# Side-chain swaps in a minibinder against a DUF4265 protein

The target is a DUF4265 domain-containing protein from Streptosporangiaceae.

Target sequence: MTVSDRVKVLFHLDRDEDGWPPVGAESVWGELTEDPHVVRLANVPFFVCGVAWGDEVRIRQADAGGLREYESLVRESGHSTVRIVFHDEACVAEVRARLADLGCDWEGVSAFPNLIAVNIPSELPYGRLRAWLDENRAAGLFDFEEGCISDRHRAAWQQVNQ

Starting binder sequence: GIIYDDDETIVFDPPDEDSPDGYLYIYFGDVVFEFNLKKIRRPMHLLLAYNVLSRVDPDVKDFSDFLDFLDELRELAQ

Computed backbone of the complex, before any changes:
């Protein structure tokens, strides 16, 4: 039997020169592994960069019973993350349906229906999704940002586009 | 200072000697969104600020209202 307990991993967010993202920290759900210092991420990050669903991360606790703080990436799952912010809430349901048709998962927060985090499975060709994202941004439907493009997706995409 | 009513949901923090930039803070539940008024430039940044503000301020009905609000705060932060 594997350990099935869920915990939160706290990420301190590095703001860029413009103050983006506009929040200082984000917690991401994870599943405990047999190593008490390693957690497998179990939901899609909204703002944190460089990690994705299924990644195994090393954590530390500053004191007993304290928060589990992200320390470093242990093992990349191969999934990637994109975040989307919509102009109009009315478009969200249609875009979510299209993402599902393309083979992606997504997560939202009920308080902010205009923001979604998208998981791109490691087996899905990123190039098709990226072209679709670019078209919809150009059409003014939404803006988007790459949160994490895995080494697997980056390598496959570079071979196609070279 | 506060631009709107006594509601602590939206806080304008103008520049002073200790903080040379003006800031907009929007409180929503446990989350505090912090925006540097000089540096909200990218479409994703603007869209998020608009979406968060419109959830807490009923007078912001569309993006044009948001841009007017932002322009007012930027003038006050000069």
């Amino acid at each position: 039997m594997t350990v099935s307990d869920r915990v939160k991993v706290l990420f301190h967010l590095d703001r860029d020169e413009d103050g983006w993202p506009p929040v200082g920290a984000e917690s991401v759900w994870g599943e405990l592994t047999e190593d008490p210092h390693v957690v497998r991420l179990a939901n899609v990050p909204f703002f944190v960069c460089g990690v994705a669903w299924g990644d195994e991360v090393r954590i530390r606790q500053a004191d007993a019973g304290g928060l589990r703080e992200y320390e470093s990436l242990v093992r990349e799952s191969g999934h990637s993350t994109v975040r989307i912010v919509f102009h109009d809430e009315a478009c969200v349901a249609e875009v979510r349906a299209r993402l599902a048709d393309l083979g992606c998962d997504w997560e939202g927060v009920s308080a902010f229906p205009n923001l979604i985090a998208v998981n791109i499975p490691s087996e899905l060709p990123y190039g098709r999704l990226r072209a679709w994202l670019d078209e919809n941004r150009a059409a003014g439907l939404f803006d988007f940002e790459e949160g994490c493009i895995s080494d697997r997706h980056r390598a496959a995409w570079q071979q196609v586009n070279q | 200072g506060i631009i709107y009513d006594d509601d602590e949901t939206i806080v304008f923090d103008p520049p002073d000697e200790d903080s040379p930039d003006g800031y907009l803070y929007i409180y929503f539940g446990d989350v505090v969104f912090e925006f540097n008024l000089k540096k909200i430039r990218r479409p994703m940044h603007l869209l998020l600020a608009y979406n968060v503000l419109s959830r807490v301020d009923p007078d912001v009905k569309d993006f044009s209202d948001f841009l007017d609000f932002l322009d007012e705060l930027r003038e006050l932060a000069q």

All structures and outcomes described here are computed, and none has been measured in an experiment.

## Round 1: L48F

L48, in the binder's first helix, rests against target W20, P22 and F47. With phenylalanine in its place, computed binding goes up, and the variant becomes the current lead. F48 keeps those partners and also reaches target V85 and L115, suggesting that the larger ring fills this hydrophobic pocket more completely. Nearby, binder R42 and H45 gain polar bonds to target E145, while binder R42 and M44 lose contact with target W20.

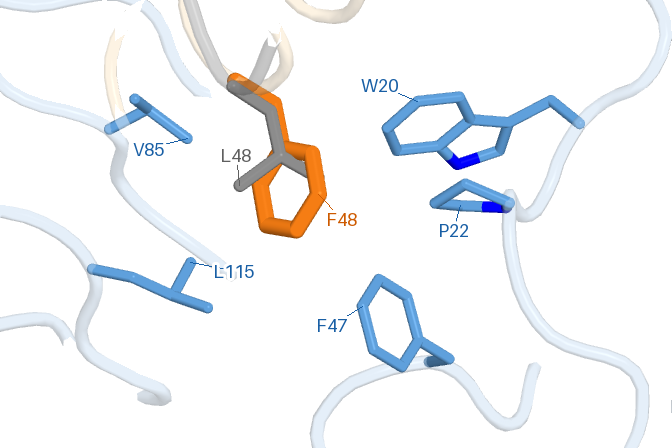
L48F beside target W20, P22, F47, V85 and L115, with the old side chain in gray, the new one in orange and target residues in blue. Throughout, dashed lines are the polar contacts of just the one model drawn; only those that persist from model to model count as bonds in the text.

## Round 2: L76K

L76, in the binder's second helix, has no lasting contact with the target. Swapping it for lysine leaves predicted binding about the same, and the lead is kept. K76 makes no lasting contact either, which probably explains why the added charge matters little.

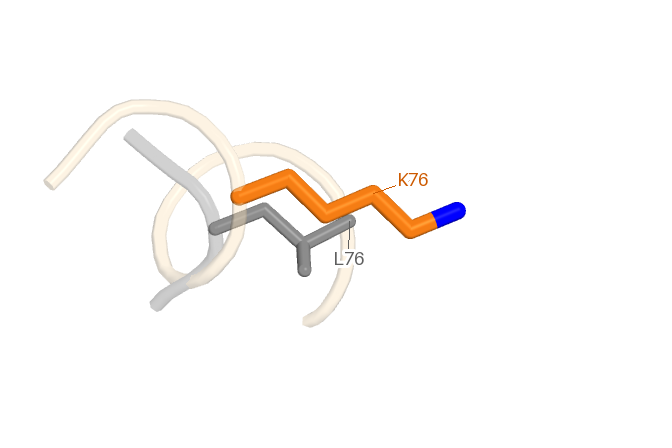
L76K, with no target residue near enough to be drawn.

## Round 3: K39H

Binder K39 sits in a loop and leans on target D18. The histidine variant scores below the current lead and is dropped. H39 still touches D18, but the hydrogen bond from binder H45 to target E145 disappears, as does the contact of binder F48 with target V85. A flexible, positive lysine may suit this acidic target loop better than a mostly neutral ring.

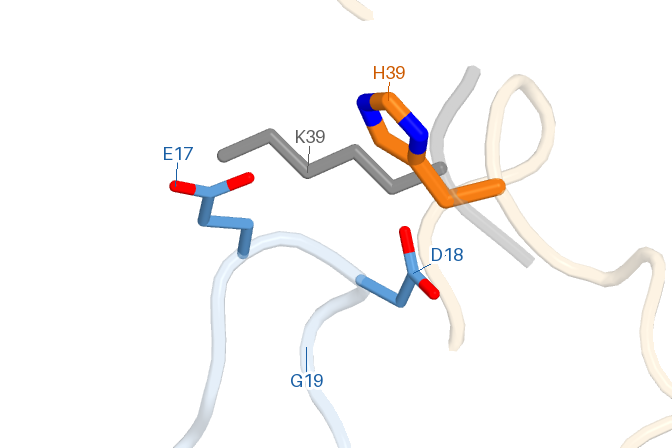
K39H beside target E17, D18 and G19.

## Round 4: R42L+H45R+F48M

Binder loop residue R42 forms a salt bridge with target E145, binder H45 touches target W20 and hydrogen-bonds to E145, and F48 occupies the pocket. Together the swaps bring a large predicted loss and are discarded. The variant cannot be placed reliably on the target, so its contacts are unknown. Disturbed bonds to E145 and a missing ring in the pocket could both contribute.

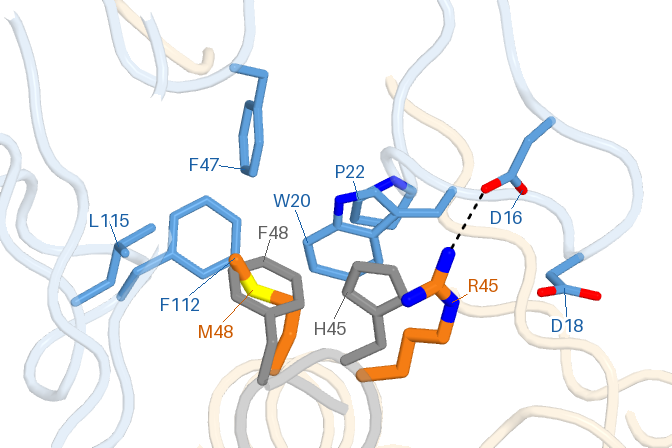
F48M and H45R, with target residues including D18, W20, P22, F47 and L115.

## Round 5: L47N

L47, in the binder's first helix, lies against target V85, F86 and H87. Asparagine is computed to be roughly neutral, and the lead stays. N47 keeps the H87 contact and hydrogen-bonds to target D143, while binder M44 and N51 lose their hydrogen bonds to the target. The new polar bond may offset some of what is lost.

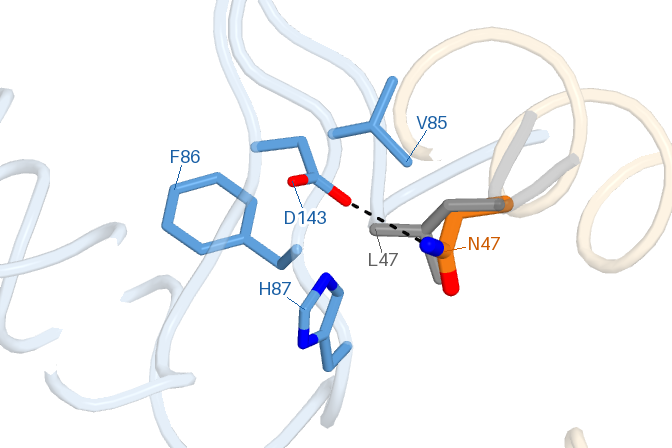
L47N beside target V85, F86, H87 and D143.

## Round 6: K39R+F48L+R55N

Binder K39 touches target D18, and F48 fills the pocket. Binder R55, further along the first helix, pairs with target E89 and contacts target F112 and P113. The combination is a poorer predicted binder and is not kept.

R39 stays against D18, while N55 trades the salt bridge for a hydrogen bond to the backbone of target A111. L48 no longer reaches target V85 or L115, and the polar bonds to target E145 vanish. Because this reverses round 1, F48L probably accounts for at least part of the loss.

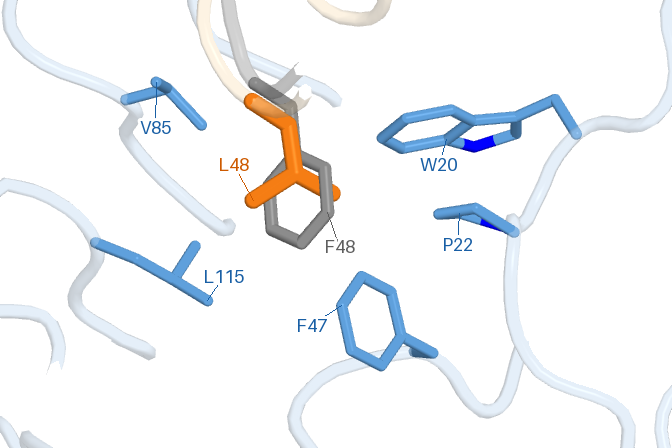
F48L beside target W20, P22, F47, V85 and L115.

## Round 7: L47S

Serine replaces binder L47, the neighbor of target V85, F86 and H87. The variant scores level with the current lead, which is retained. S47 touches only V85. Taken with L47N, this suggests that leucine's hydrophobic bulk contributes little here.

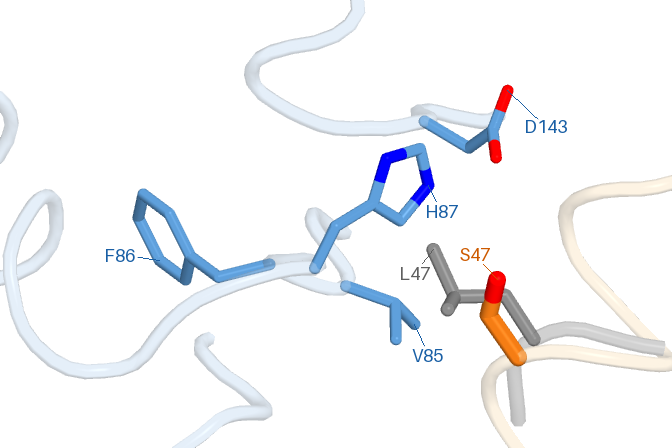
L47S beside target V85, F86, H87 and D143.

## Round 8: F48R

Binder F48 is surrounded by target W20, P22, F47, V85 and L115. Arginine at this position is computed to be strongly unfavorable and is rejected. No trustworthy arrangement of the complex emerges. The likely cause is the cost of burying a charge among nonpolar side chains that cannot compensate for it.

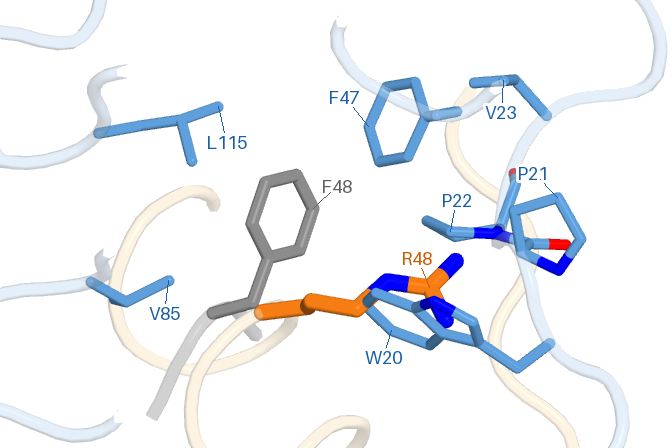
F48R, overlaid on the current lead's pose, with target residues including W20, P22, F47, V85 and L115.

## Round 9: L47T+F48I+R55E

These swaps all fall in the binder's first helix, where L47 touches target V85 through H87, F48 sits in the pocket, and R55 pairs with target E89. Computed binding goes down sharply, and the lead stands. The modelled complex is too uncertain to assign contacts. Isoleucine may fit the pocket poorly, glutamate may repel E89, and adjacent beta-branched residues may weaken the helix, but these effects cannot be separated.

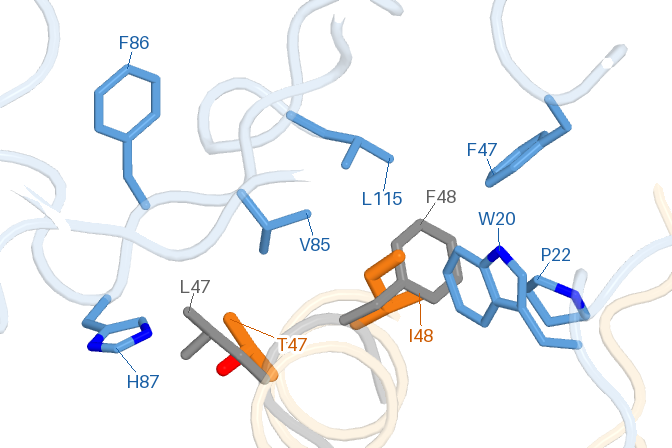
F48I and L47T, with target residues including W20, P22, F47, V85 and H87.

## Round 10: F28V+N51H+R55K

F28, on the binder's second strand, touches target A111 and F112. In the first helix, binder N51 hydrogen-bonds to the backbone of target F86 and touches target N114, while binder R55 engages target E89, F112 and P113. The result is a predicted gain, and all three swaps enter the current lead.

V28 retains only F112, and H51 repeats the asparagine's contacts. K55 gives up E89 and P113, lying against A111 and F112 with a hydrogen bond to the A111 backbone. A better fit around this target loop is plausible, although no single swap can be credited.

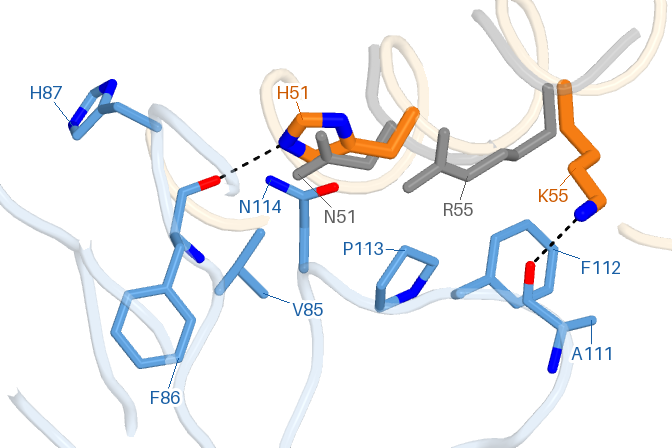
N51H and R55K, with target residues including F86, A111, F112, P113 and N114.

## Round 11: H45M

H45, in the binder's first helix, lies against target W20 and hydrogen-bonds to target E145. The methionine variant scores far below the current lead and is dropped. M45 touches target G19 and W20 but makes no bond to E145. Histidine's pairing of a flat ring with a hydrogen-bond donor therefore seems to matter more than nonpolar contact alone.

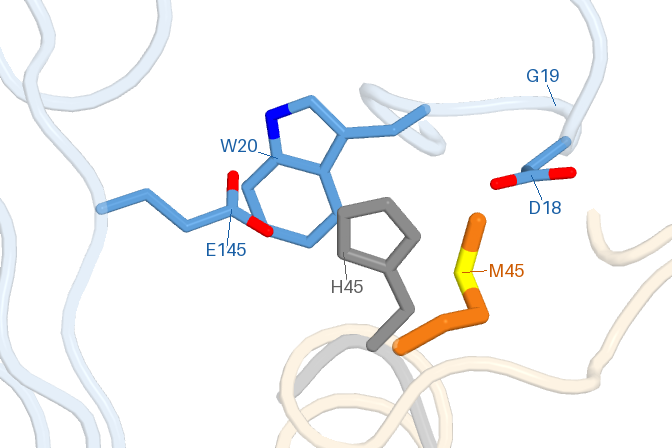
H45M beside target D18, G19, W20 and E145.

## Round 12: F35Y+M44R+F48S

F35, on the binder's third strand, touches target P22. Binder M44, in the first helix, spans target strand residues R83, V85 and D143 through E145, and binder F48 now also reaches target F46 in the pocket. The variant is a much poorer predicted binder and is set aside. Its position on the target is unresolved. A small, polar serine would probably leave the pocket unfilled, though the other swaps may add to the loss.

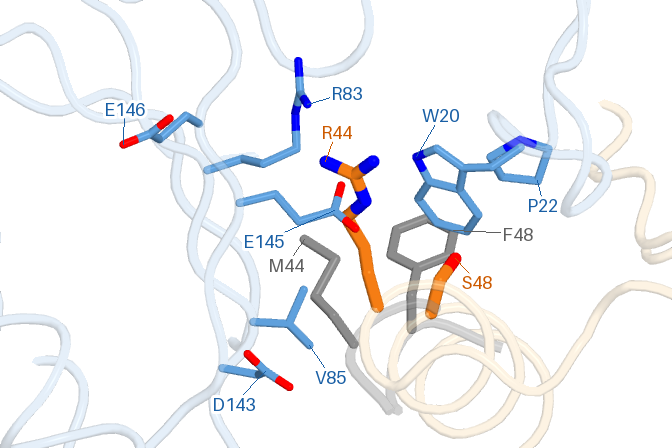
M44R and F48S, overlaid on the current lead's pose, with target residues including W20, P22, R83, V85, D143 and E145.

## Round 13: M44R

Here arginine alone replaces binder M44, which covers the target strands and hydrogen-bonds through its backbone to target D143. The swap is computed to be unfavorable and is not kept. R44 preserves that bond and forms a salt bridge with target E145, but loses target R83, V85 and F144. Binder R42 and H45 also lose their bonds to E145. The new salt bridge thus appears to displace existing ones of the polar contacts while sacrificing nonpolar packing.

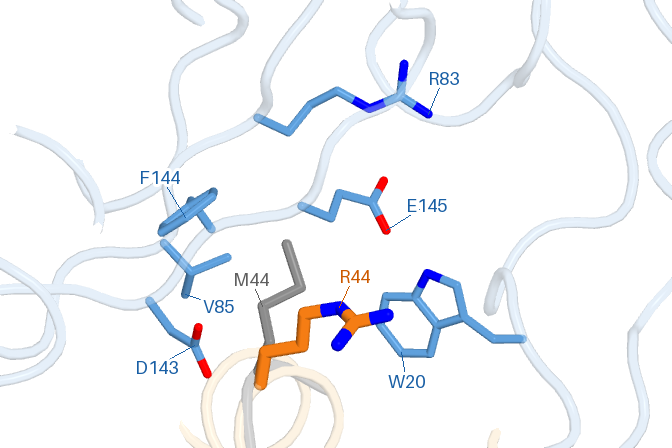
M44R beside target W20, R83, V85, D143, F144 and E145.

## Round 14: N36D

N36, on the binder's third strand, only grazes target G19. Aspartate produces a large predicted loss, so the lead is unchanged. D36 has no persistent target partner, and the contacts do not explain the size of the effect. Repulsion from the acidic target stretch D16 through D18 is one possibility.

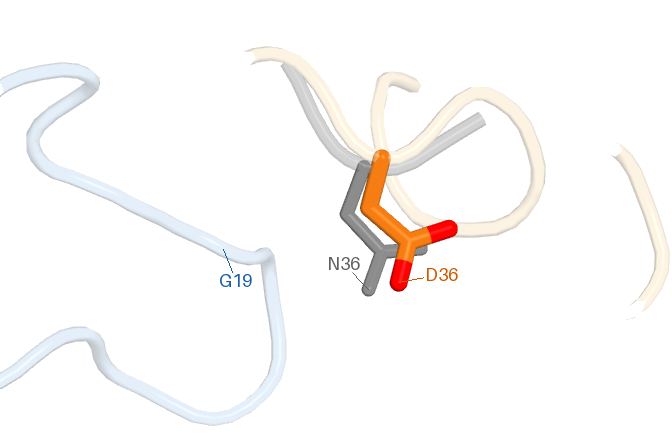
N36D beside target G19.

## Round 15: K39Y

Tyrosine replaces binder K39, the loop residue resting on target D18. Computed binding goes down steeply, and the swap is discarded. Y39 still touches D18, so the contacts offer no explanation. As with K39H, exchanging a flexible positive side chain for a ring may be costly beside an acidic loop.

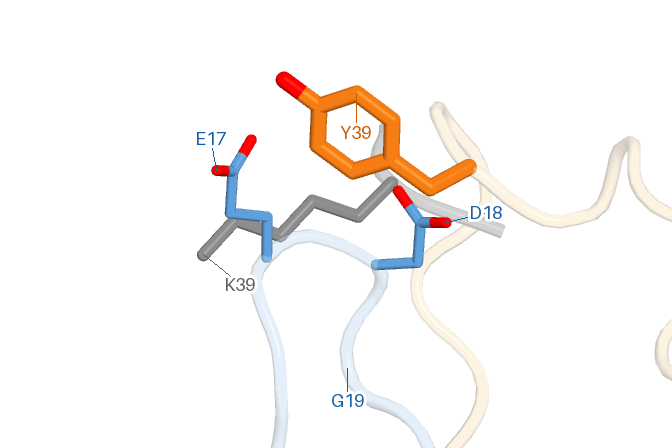
K39Y beside target E17, D18 and G19.

## Round 16: K39M+R42T+F48A

In the current lead, K39 touches target D18, R42 forms salt bridges with target D18 and E145, and F48 fills the pocket. The triple swap scores far below the lead and is rejected. No dependable binding geometry is found. The variant removes positive charges near target acids and most of the side chain in the pocket, and either change could be responsible.

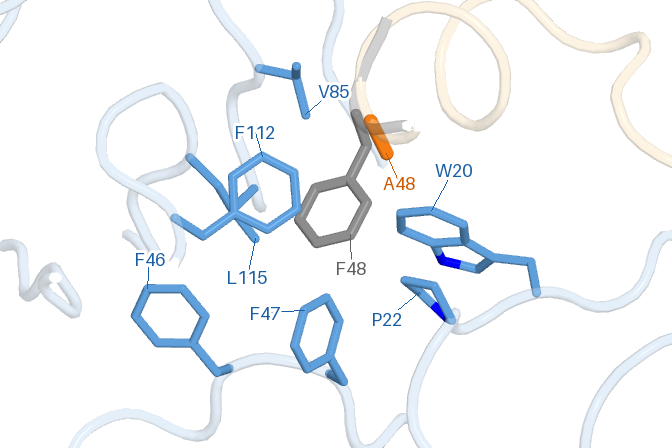
F48A, with target residues including W20, P22, F46, F47, V85 and L115.

## Round 17: M44F

Binder M44 lies across target R83, V85, D143, F144 and E145. Phenylalanine makes a better predicted binder, which becomes the current lead. F44 keeps all these contacts and the backbone hydrogen bond to D143, and adds target W20 and I84. The broad ring probably covers this surface more fully than methionine, without competing for E145 as arginine seems to.

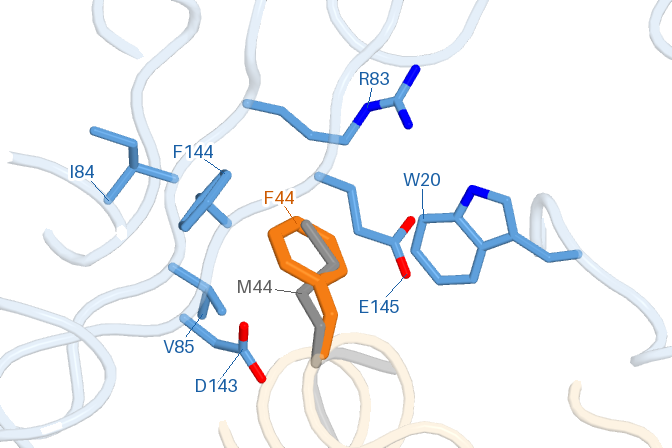
M44F beside target W20, R83, I84, V85, D143, F144 and E145.

## F28V+M44F+L48F+N51H+R55K

The best design overall carries the swaps from rounds 1, 10 and 17. It is a far better predicted binder than the starting design, and its interface is modelled with confidence.

Final binder sequence: GIIYDDDETIVFDPPDEDSPDGYLYIYVGDVVFEFNLKKIRRPFHLLFAYHVLSKVDPDVKDFSDFLDFLDELRELAQ

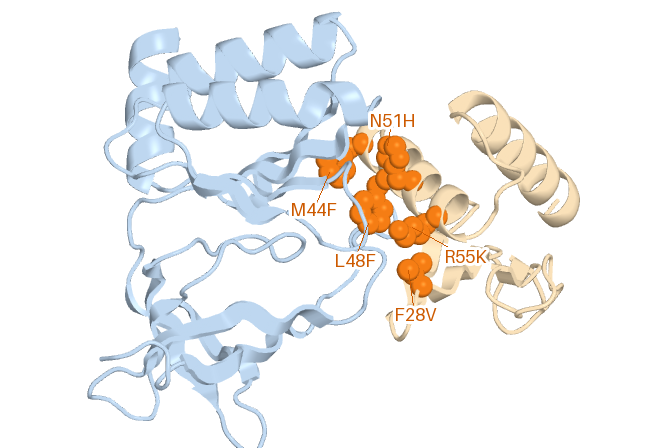
The whole final complex, with the target in pale blue, the binder in pale orange and side chains that differ from the start as orange spheres.

## What the predictions favor

The predictions favor aromatic side chains at binder positions 44 and 48. F48 fills the pocket lined by target W20, P22, F46, F47 and L115, while F44 covers the adjoining target strands. Between them, binder H45 supplies a ring against target W20 and a hydrogen bond to target E145.

Positive side chains appear suited to the binder's loop, where K39 and R41 meet target D18 and R42 pairs with target E145. Binder V28, H51 and K55 are favored as a set around target F86 and A111 through N114. Binder F33, E34 and F35 meet target P22 in both the starting and final designs, though none is tested alone. Binder position 47 tolerates small polar residues, and position 76 accepts lysine.

The changes to avoid are arginine at binder position 44 or 48, methionine at 45, histidine or tyrosine at 39, and aspartate at 36. Every variant that gives up the binder's F48 also shows a predicted loss, although most of these carry other swaps as well.